Edits to a nanobody modeled against a nuclear transport factor 2 family protein

The target was a nuclear transport factor 2 family protein from Bacteroidota, possibly a single domain of it.

Target sequence: MVTETFAKSFADTWAAAWNAHNLDAILSHYSDNFTIETPMAAKLLAGNEGVVHGKEAVREYWQIGLQRIPDLHFEILDVLTGINSLTIYYINTATGRKSAESLFFNDTGKIHRAFVMYS

Starting nanobody, with residues numbered sequentially along the chain: QVQLQESGGGLVQAGGSLRLSCAVSGILVSLAVMYWYRQAPGKQRELVAIITIDGIIYYADSAKGRFTISRDNTKNTVYLQMDNLKPEDTAVYYCNARRLLKSYWGQGTQVTVSS

All structures were computed, and every effect on binding is a prediction drawn from them, not a measurement.

1. The first candidate carried tryptophan in place of Arg98 and glutamine in place of Arg99, both in the binder's CDR3. Predicted binding was greatly reduced against the starting template, and no reliable pose emerged. Arg98 had formed a salt bridge with target Asp12, which Arg99 only grazed. Losing the charge pair was a plausible cause, although the edits were not separated.

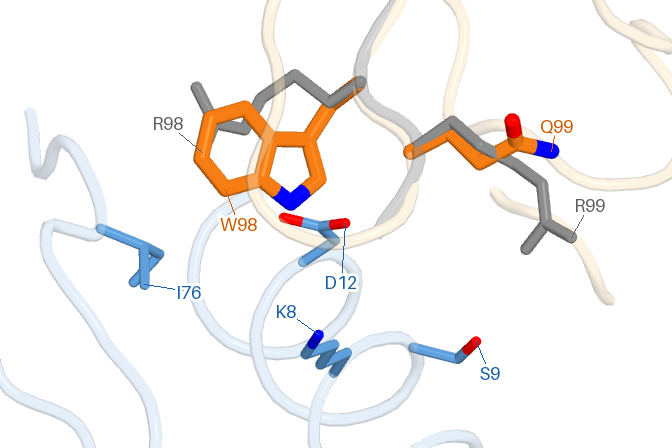
Trp98 and Gln99 on the template's pose near target Lys8, Asp12 and Ile76, with old side chains gray, new ones orange and target residues blue. These views use one predicted model apiece and draw its polar contacts as dashes; the description keeps to bonds found in a majority of the models.

2. With serine in place of Val33 (CDR1) and tyrosine in place of Arg98, the nanobody was expected to be a much weaker binder. Its position on the target became uncertain. Both original residues had met target Asp12, valine by packing and arginine by charge. Serine offers less surface and tyrosine no positive charge, so either could have contributed.

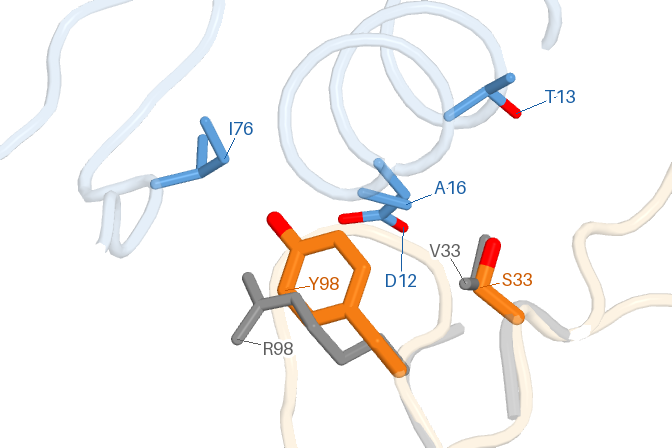
Ser33 and Tyr98 on the template's pose, with target Asp12, Thr13, Ala16 and Ile76.

3. Asparagine in place of Leu101 (CDR3), as the sole edit, sharply decreased predicted affinity. Leucine had packed against target Lys8 and the strand residues Ile76, Asp78 and Val79, while its backbone hydrogen-bonded to Asp12. The candidate could not be placed reliably, suggesting that a polar amide was a poor substitute in this partly hydrophobic site between helix and strand.

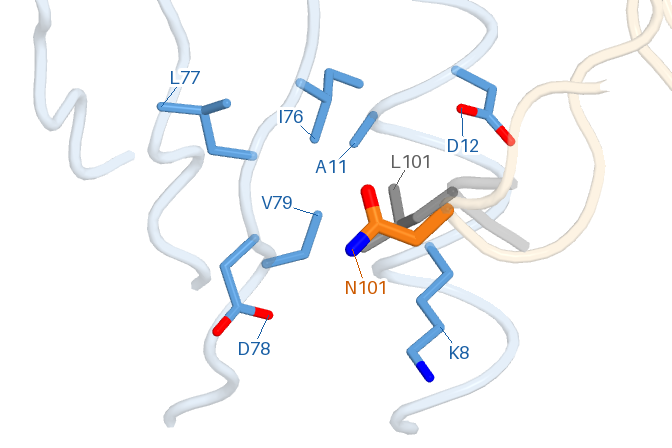
Asn101 in place of leucine, with target Lys8, Asp12, Ile76, Asp78 and Val79.

4. This candidate combined serine in place of Ile53 (CDR2), histidine in place of Arg99 and arginine in place of Leu100 (CDR3). Predicted binding fell steeply, leaving no dependable pose. Ile53 had only brushed target Ser9 and Thr13, and Arg99 target Asp12. Leu100 had packed on target Lys8 and made a backbone hydrogen bond to Asp12. Arginine beside that lysine may have been repelled, but its effect was not isolated.

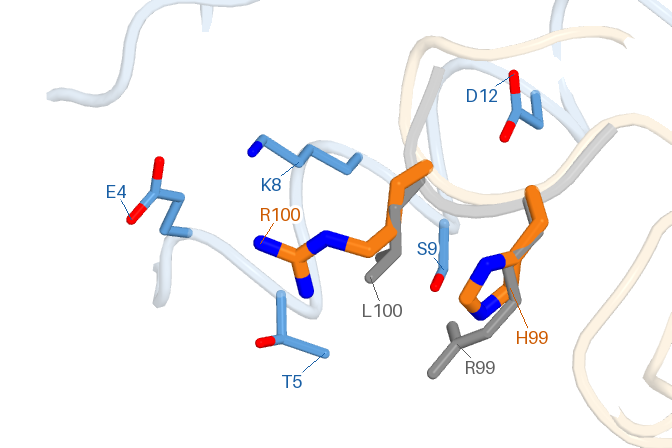
His99 and Arg100 on the template's pose, near target Thr5, Lys8 and Asp12.

5. Aspartate in place of Ile50 (CDR2) gave what was expected to be a far weaker binder. Isoleucine had rested on target Ala16, Asn19 and Ala20, and no convincing complex was modeled without it. This alanine-rich helical face offers no countercharge, so covering it with a carboxylate probably cost both hydration and nonpolar packing.

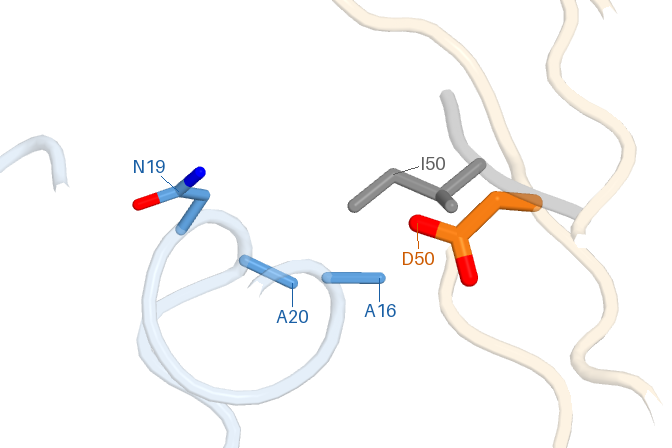
Asp50 in place of isoleucine, facing target Ala16, Asn19 and Ala20.

6. Three edits came together: valine in place of Thr52, proline in place of Ile53, both in CDR2, and tyrosine in place of Arg99. Predicted binding was improved, and this candidate became the template. Binder positions 52, 53 and 99 still touched target Ala16, Thr13 and Asp12, respectively, only lightly, and the faint contact of position 53 with Ser9 disappeared. These contacts did not explain the gain. Proline may have stiffened the loop, but no edit could be credited alone.

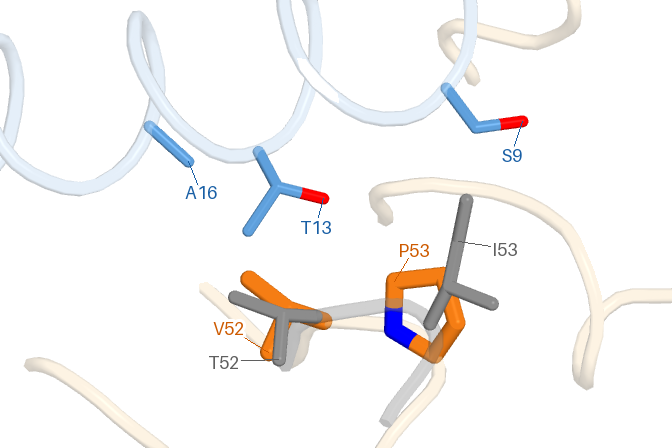
Val52 and Pro53, with target Ser9, Thr13 and Ala16.

7. Arginine in place of Tyr35 (CDR1), isoleucine in place of Arg98 and asparagine in place of Tyr99 decreased predicted affinity severely. No trustworthy pose remained. Tyr35 had hydrogen-bonded to target Asn19, Arg98 had both packed and paired with Asp12, and Tyr99 had merely skimmed Asp12. The simultaneous changes at the hydrogen bond and the salt bridge seemed the likeliest explanation.

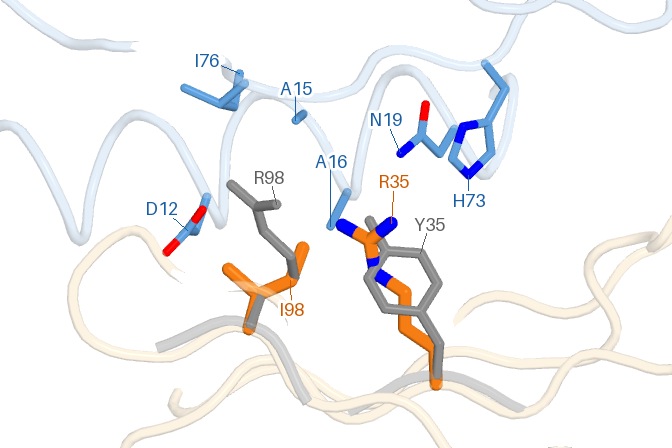
Arg35 and Ile98 on the template's pose, with target Asp12, Ala16, Asn19 and His73.

8. With aspartate in place of Arg98 and nothing else altered, predicted binding was reduced. The nanobody adopted a different pose, in which Asp98 packed on target Phe6 and hydrogen-bonded to Ser9 instead of engaging Asp12. Reversing the charge presumably turned attraction to Asp12 into repulsion, and the new contacts did not compensate.

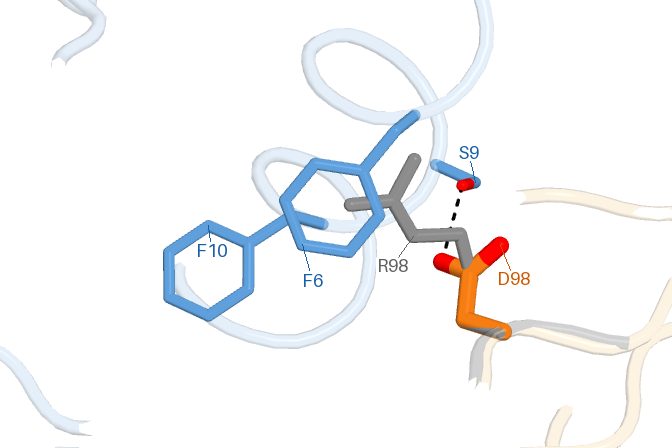
Asp98 with target Phe6, Ser9 and Phe10, with the earlier binder laid onto the new pose.

9. A candidate with serine in place of Ile50 and asparagine in place of Leu101 was expected to bind far more weakly. The model found no settled arrangement. Ile50 had covered target Ala16 and Ala20, and Leu101 had lain among Lys8, Ile76, Asp78 and Val79, so both nonpolar contacts received polar replacements. Asn101 had been enough to cause such a loss in candidate 3, leaving the cost of serine unknown.

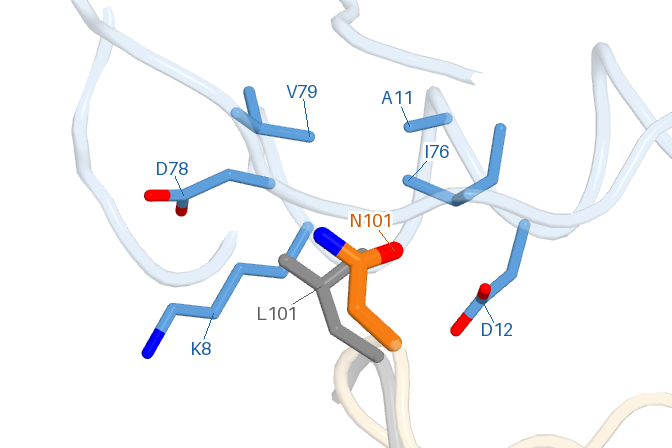
Asn101 on the template's pose, among target Lys8, Ile76, Asp78 and Val79.

10. Predicted affinity decreased greatly with tyrosine in place of Val33 and isoleucine in place of Tyr58 (CDR2). The complex was no longer modeled with confidence. Val33 had packed on target Asp12, where a large ring might not fit. Tyr58 had spread across target Ala17, Ala20, Asn22 and Ala25, a surface that isoleucine would probably cover less well. The two effects could not be told apart.

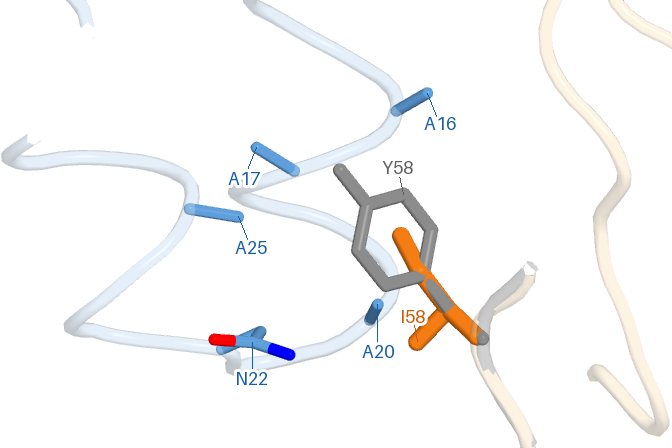
Ile58 on the template's pose, near target Ala17, Ala20, Asn22 and Ala25.

11. The edits here were leucine in place of Tyr35, histidine in place of Arg98 and glutamine in place of Leu101. Predicted binding was heavily reduced, and the pose became unreliable. Leucine cannot reproduce the tyrosine's hydrogen bond to target Asn19, and mostly neutral histidine is a poor salt-bridge partner for Asp12. Glutamine also brought an amide to the site beside target Ile76 and Val79. Any of these could have been responsible.

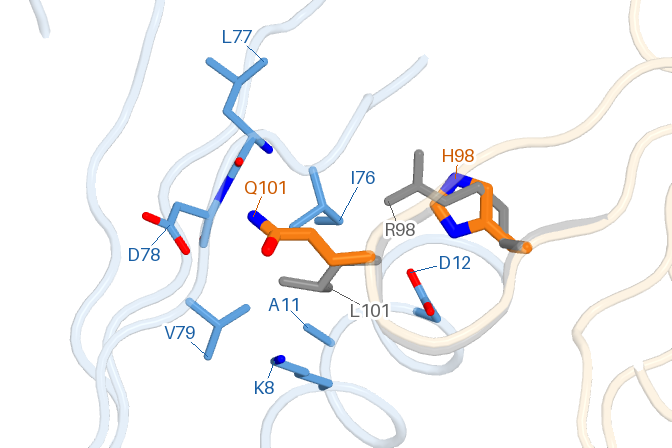
His98 and Gln101 on the template's pose, with target Lys8, Asp12, Ile76 and Val79.

12. Phenylalanine in place of Tyr35, together with lysine in place of Ile50, produced a much weaker predicted binder. No credible pose was obtained. Phenylalanine kept the ring but lacked the hydroxyl for bonding to target Asn19, while lysine put a charge where isoleucine had met Ala16 and Ala20. As in candidate 5, charge may have suited that patch poorly, so the hydroxyl's own value remained unresolved.

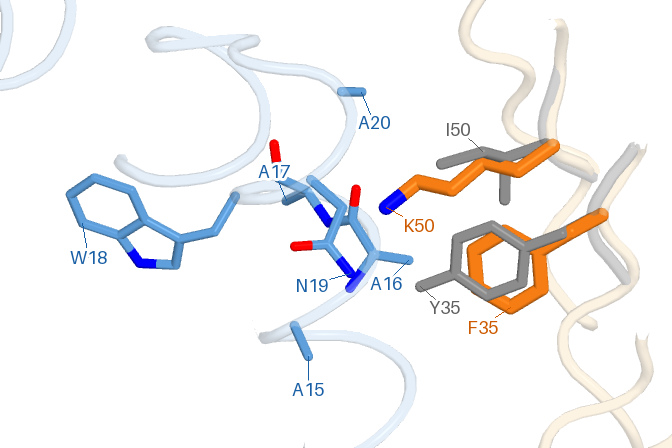
Phe35 and Lys50 on the template's pose, with target Ala16, Asn19 and Ala20.

13. With isoleucine in place of Val52 and tryptophan in place of Leu100, predicted affinity decreased substantially. Ile52 brushed target Thr13 as well as Ala16, a small change from valine. Trp100 only grazed target Lys8 and Asp12, losing both the leucine's packing and its backbone hydrogen bond. The bulky indole may have kept CDR3 from seating against the helix, although it was not tested alone.

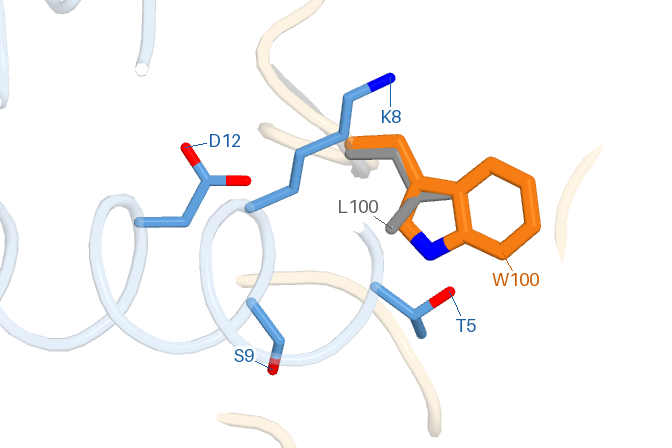
Trp100 in place of leucine, with target Thr5, Lys8, Ser9 and Asp12.

14. Serine in place of Ile56 (CDR2) improved predicted binding, and the edit was carried into the template. Neither residue made a lasting contact with the target. Elsewhere, binder Tyr35 gained packing on target Ala16, while binder Tyr58 lost its packing on Asn22. The benefit therefore appeared indirect, perhaps a small adjustment of the loop, and the contacts did not establish its cause.

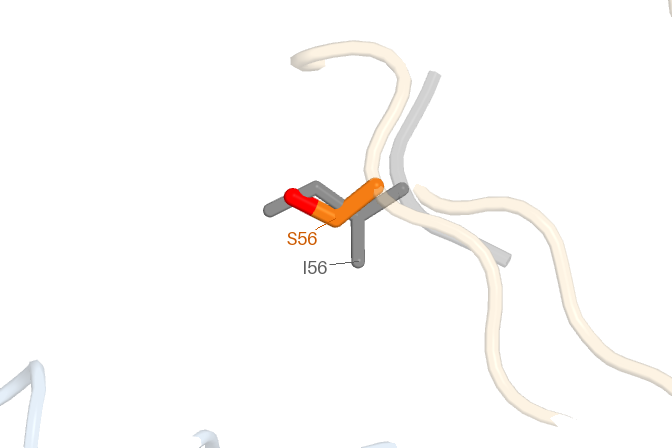
Ser56 in place of isoleucine, with no target residue close enough to be drawn.

15. Threonine in place of Val52, restoring the starting residue, gave a candidate expected to be a weaker binder. In the current template, Val52 packed on target Thr13, whereas threonine made only a glancing contact with Ala16. Binder Tyr58 regained target Asn22 without offsetting the loss. The two side chains are similar in shape, so valine's methyl group seemed to suit this spot better than a hydroxyl.

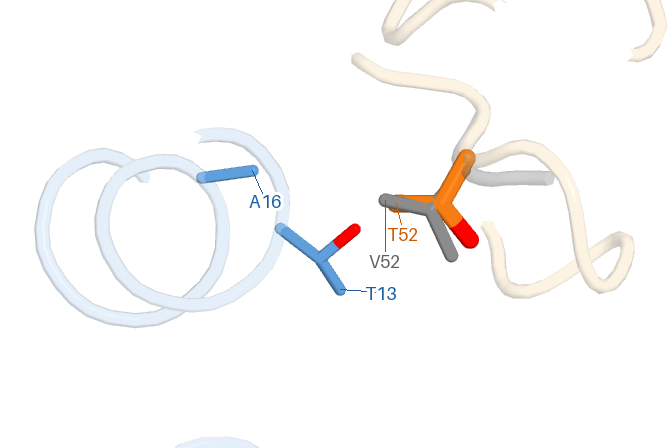
Thr52 in place of valine, beside target Thr13 and Ala16.

16. Tyrosine in place of Ile50 and aspartate in place of Pro53 greatly reduced predicted binding. The nanobody could not be positioned with any certainty. Ile50 had packed on target Ala16, and Pro53 had lightly touched Thr13. Tyrosine may have been too large for the space over the helix, or aspartate may have unsettled CDR2.

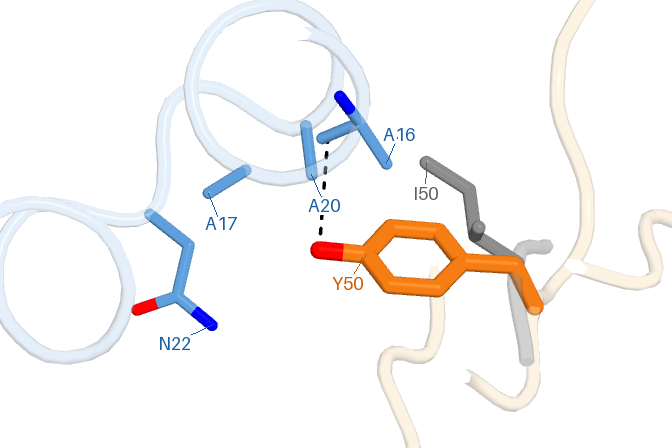
Tyr50 in place of isoleucine, near target Ala16, Ala17, Ala20 and Asn22.

17. With serine in place of Ala32 (CDR1) and lysine in place of Arg98, predicted affinity increased, and both edits entered the template. Position 32 had no persistent target contact before or after. Lysine kept the arginine's packing on target Asp12 but formed its salt bridge with Glu75, on the strand, instead of Asp12. Keeping a positive charge near these acids probably mattered, although the gain could not be assigned to lysine alone.

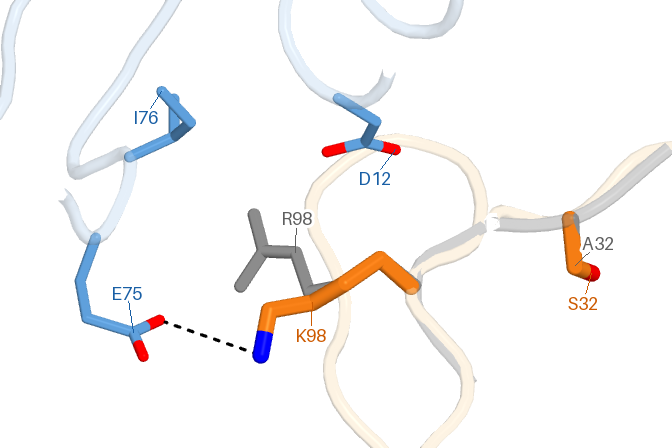
Ser32 and Lys98, with target Asp12, Glu75 and Ile76.

18. This candidate had arginine in place of Tyr35, valine in place of Leu100 and isoleucine in place of Leu101. It was expected to be a far weaker binder and yielded no well-defined pose. Tyr35 had packed on target Ala16 and bonded to Asn19. Both leucines had packed on target Lys8 and made backbone hydrogen bonds to Asp12, with Leu101 also reaching the strand. Their β-branched replacements stayed hydrophobic but may have fitted differently, or Arg35 alone may have caused the loss.

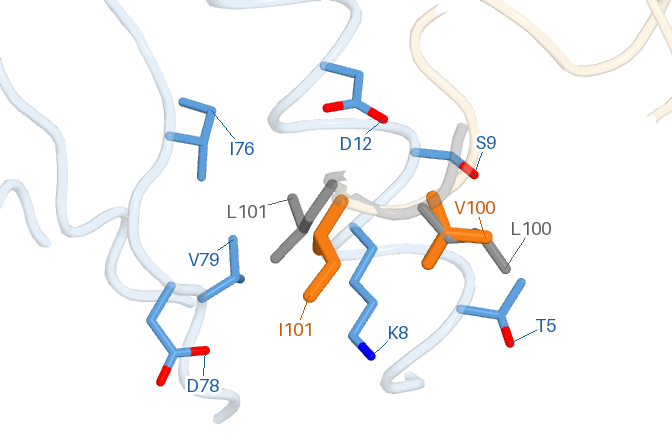
Val100 and Ile101 on the template's pose, with target Lys8, Asp12, Ile76 and Val79.

The best design overall was candidate 17, which carried Ser32, Val52, Pro53, Ser56, Lys98 and Tyr99. Its predicted binding was greatly improved over the starting nanobody, and its interface was modeled with confidence.

Final sequence: QVQLQESGGGLVQAGGSLRLSCAVSGILVSLSVMYWYRQAPGKQRELVAIIVPDGSIYYADSAKGRFTISRDNTKNTVYLQMDNLKPEDTAVYYCNAKYLLKSYWGQGTQVTVSS

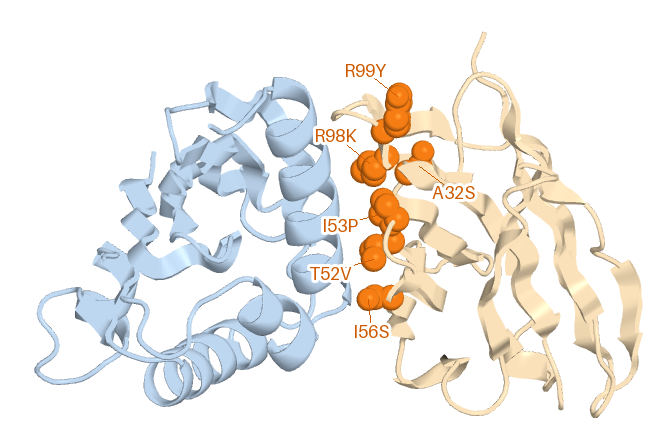
The whole final complex, with the target pale blue, the binder pale orange and side chains that differ from the start as orange spheres.

The predictions favored a binder that covered the target helix from Lys8 to Ala20 and reached the neighboring strand. In CDR3, they favored leucine at 101 against target Lys8, Ile76, Asp78 and Val79, leucine at 100 against Lys8, and backbone hydrogen bonds from both to Asp12. Position 98 fared best with a long, positively charged side chain near target Asp12 and Glu75. Along the helix, the preferred binder residues were aliphatic and of moderate size: Val33 on Asp12, Val52 on Thr13 and Ile50 on Ala16 and Ala20. Binder Tyr35 supplied packing on Ala16 and a hydrogen bond to Asn19, and Tyr58 covered Ala20 and Ala25, although neither was edited alone. The framework residues Tyr37 and Leu47 packed on target His73 and Ala20, respectively, and were never varied.

Single edits argued against aspartate at binder positions 50 and 98, asparagine at 101 and threonine at 52. Combined edits suggested, less firmly, avoiding large aromatic rings at 33, 50, 98 and 100 and replacements for either interface tyrosine. Predicted gains came from conservative or peripheral edits that preserved the central nonpolar packing and the positive charge at 98.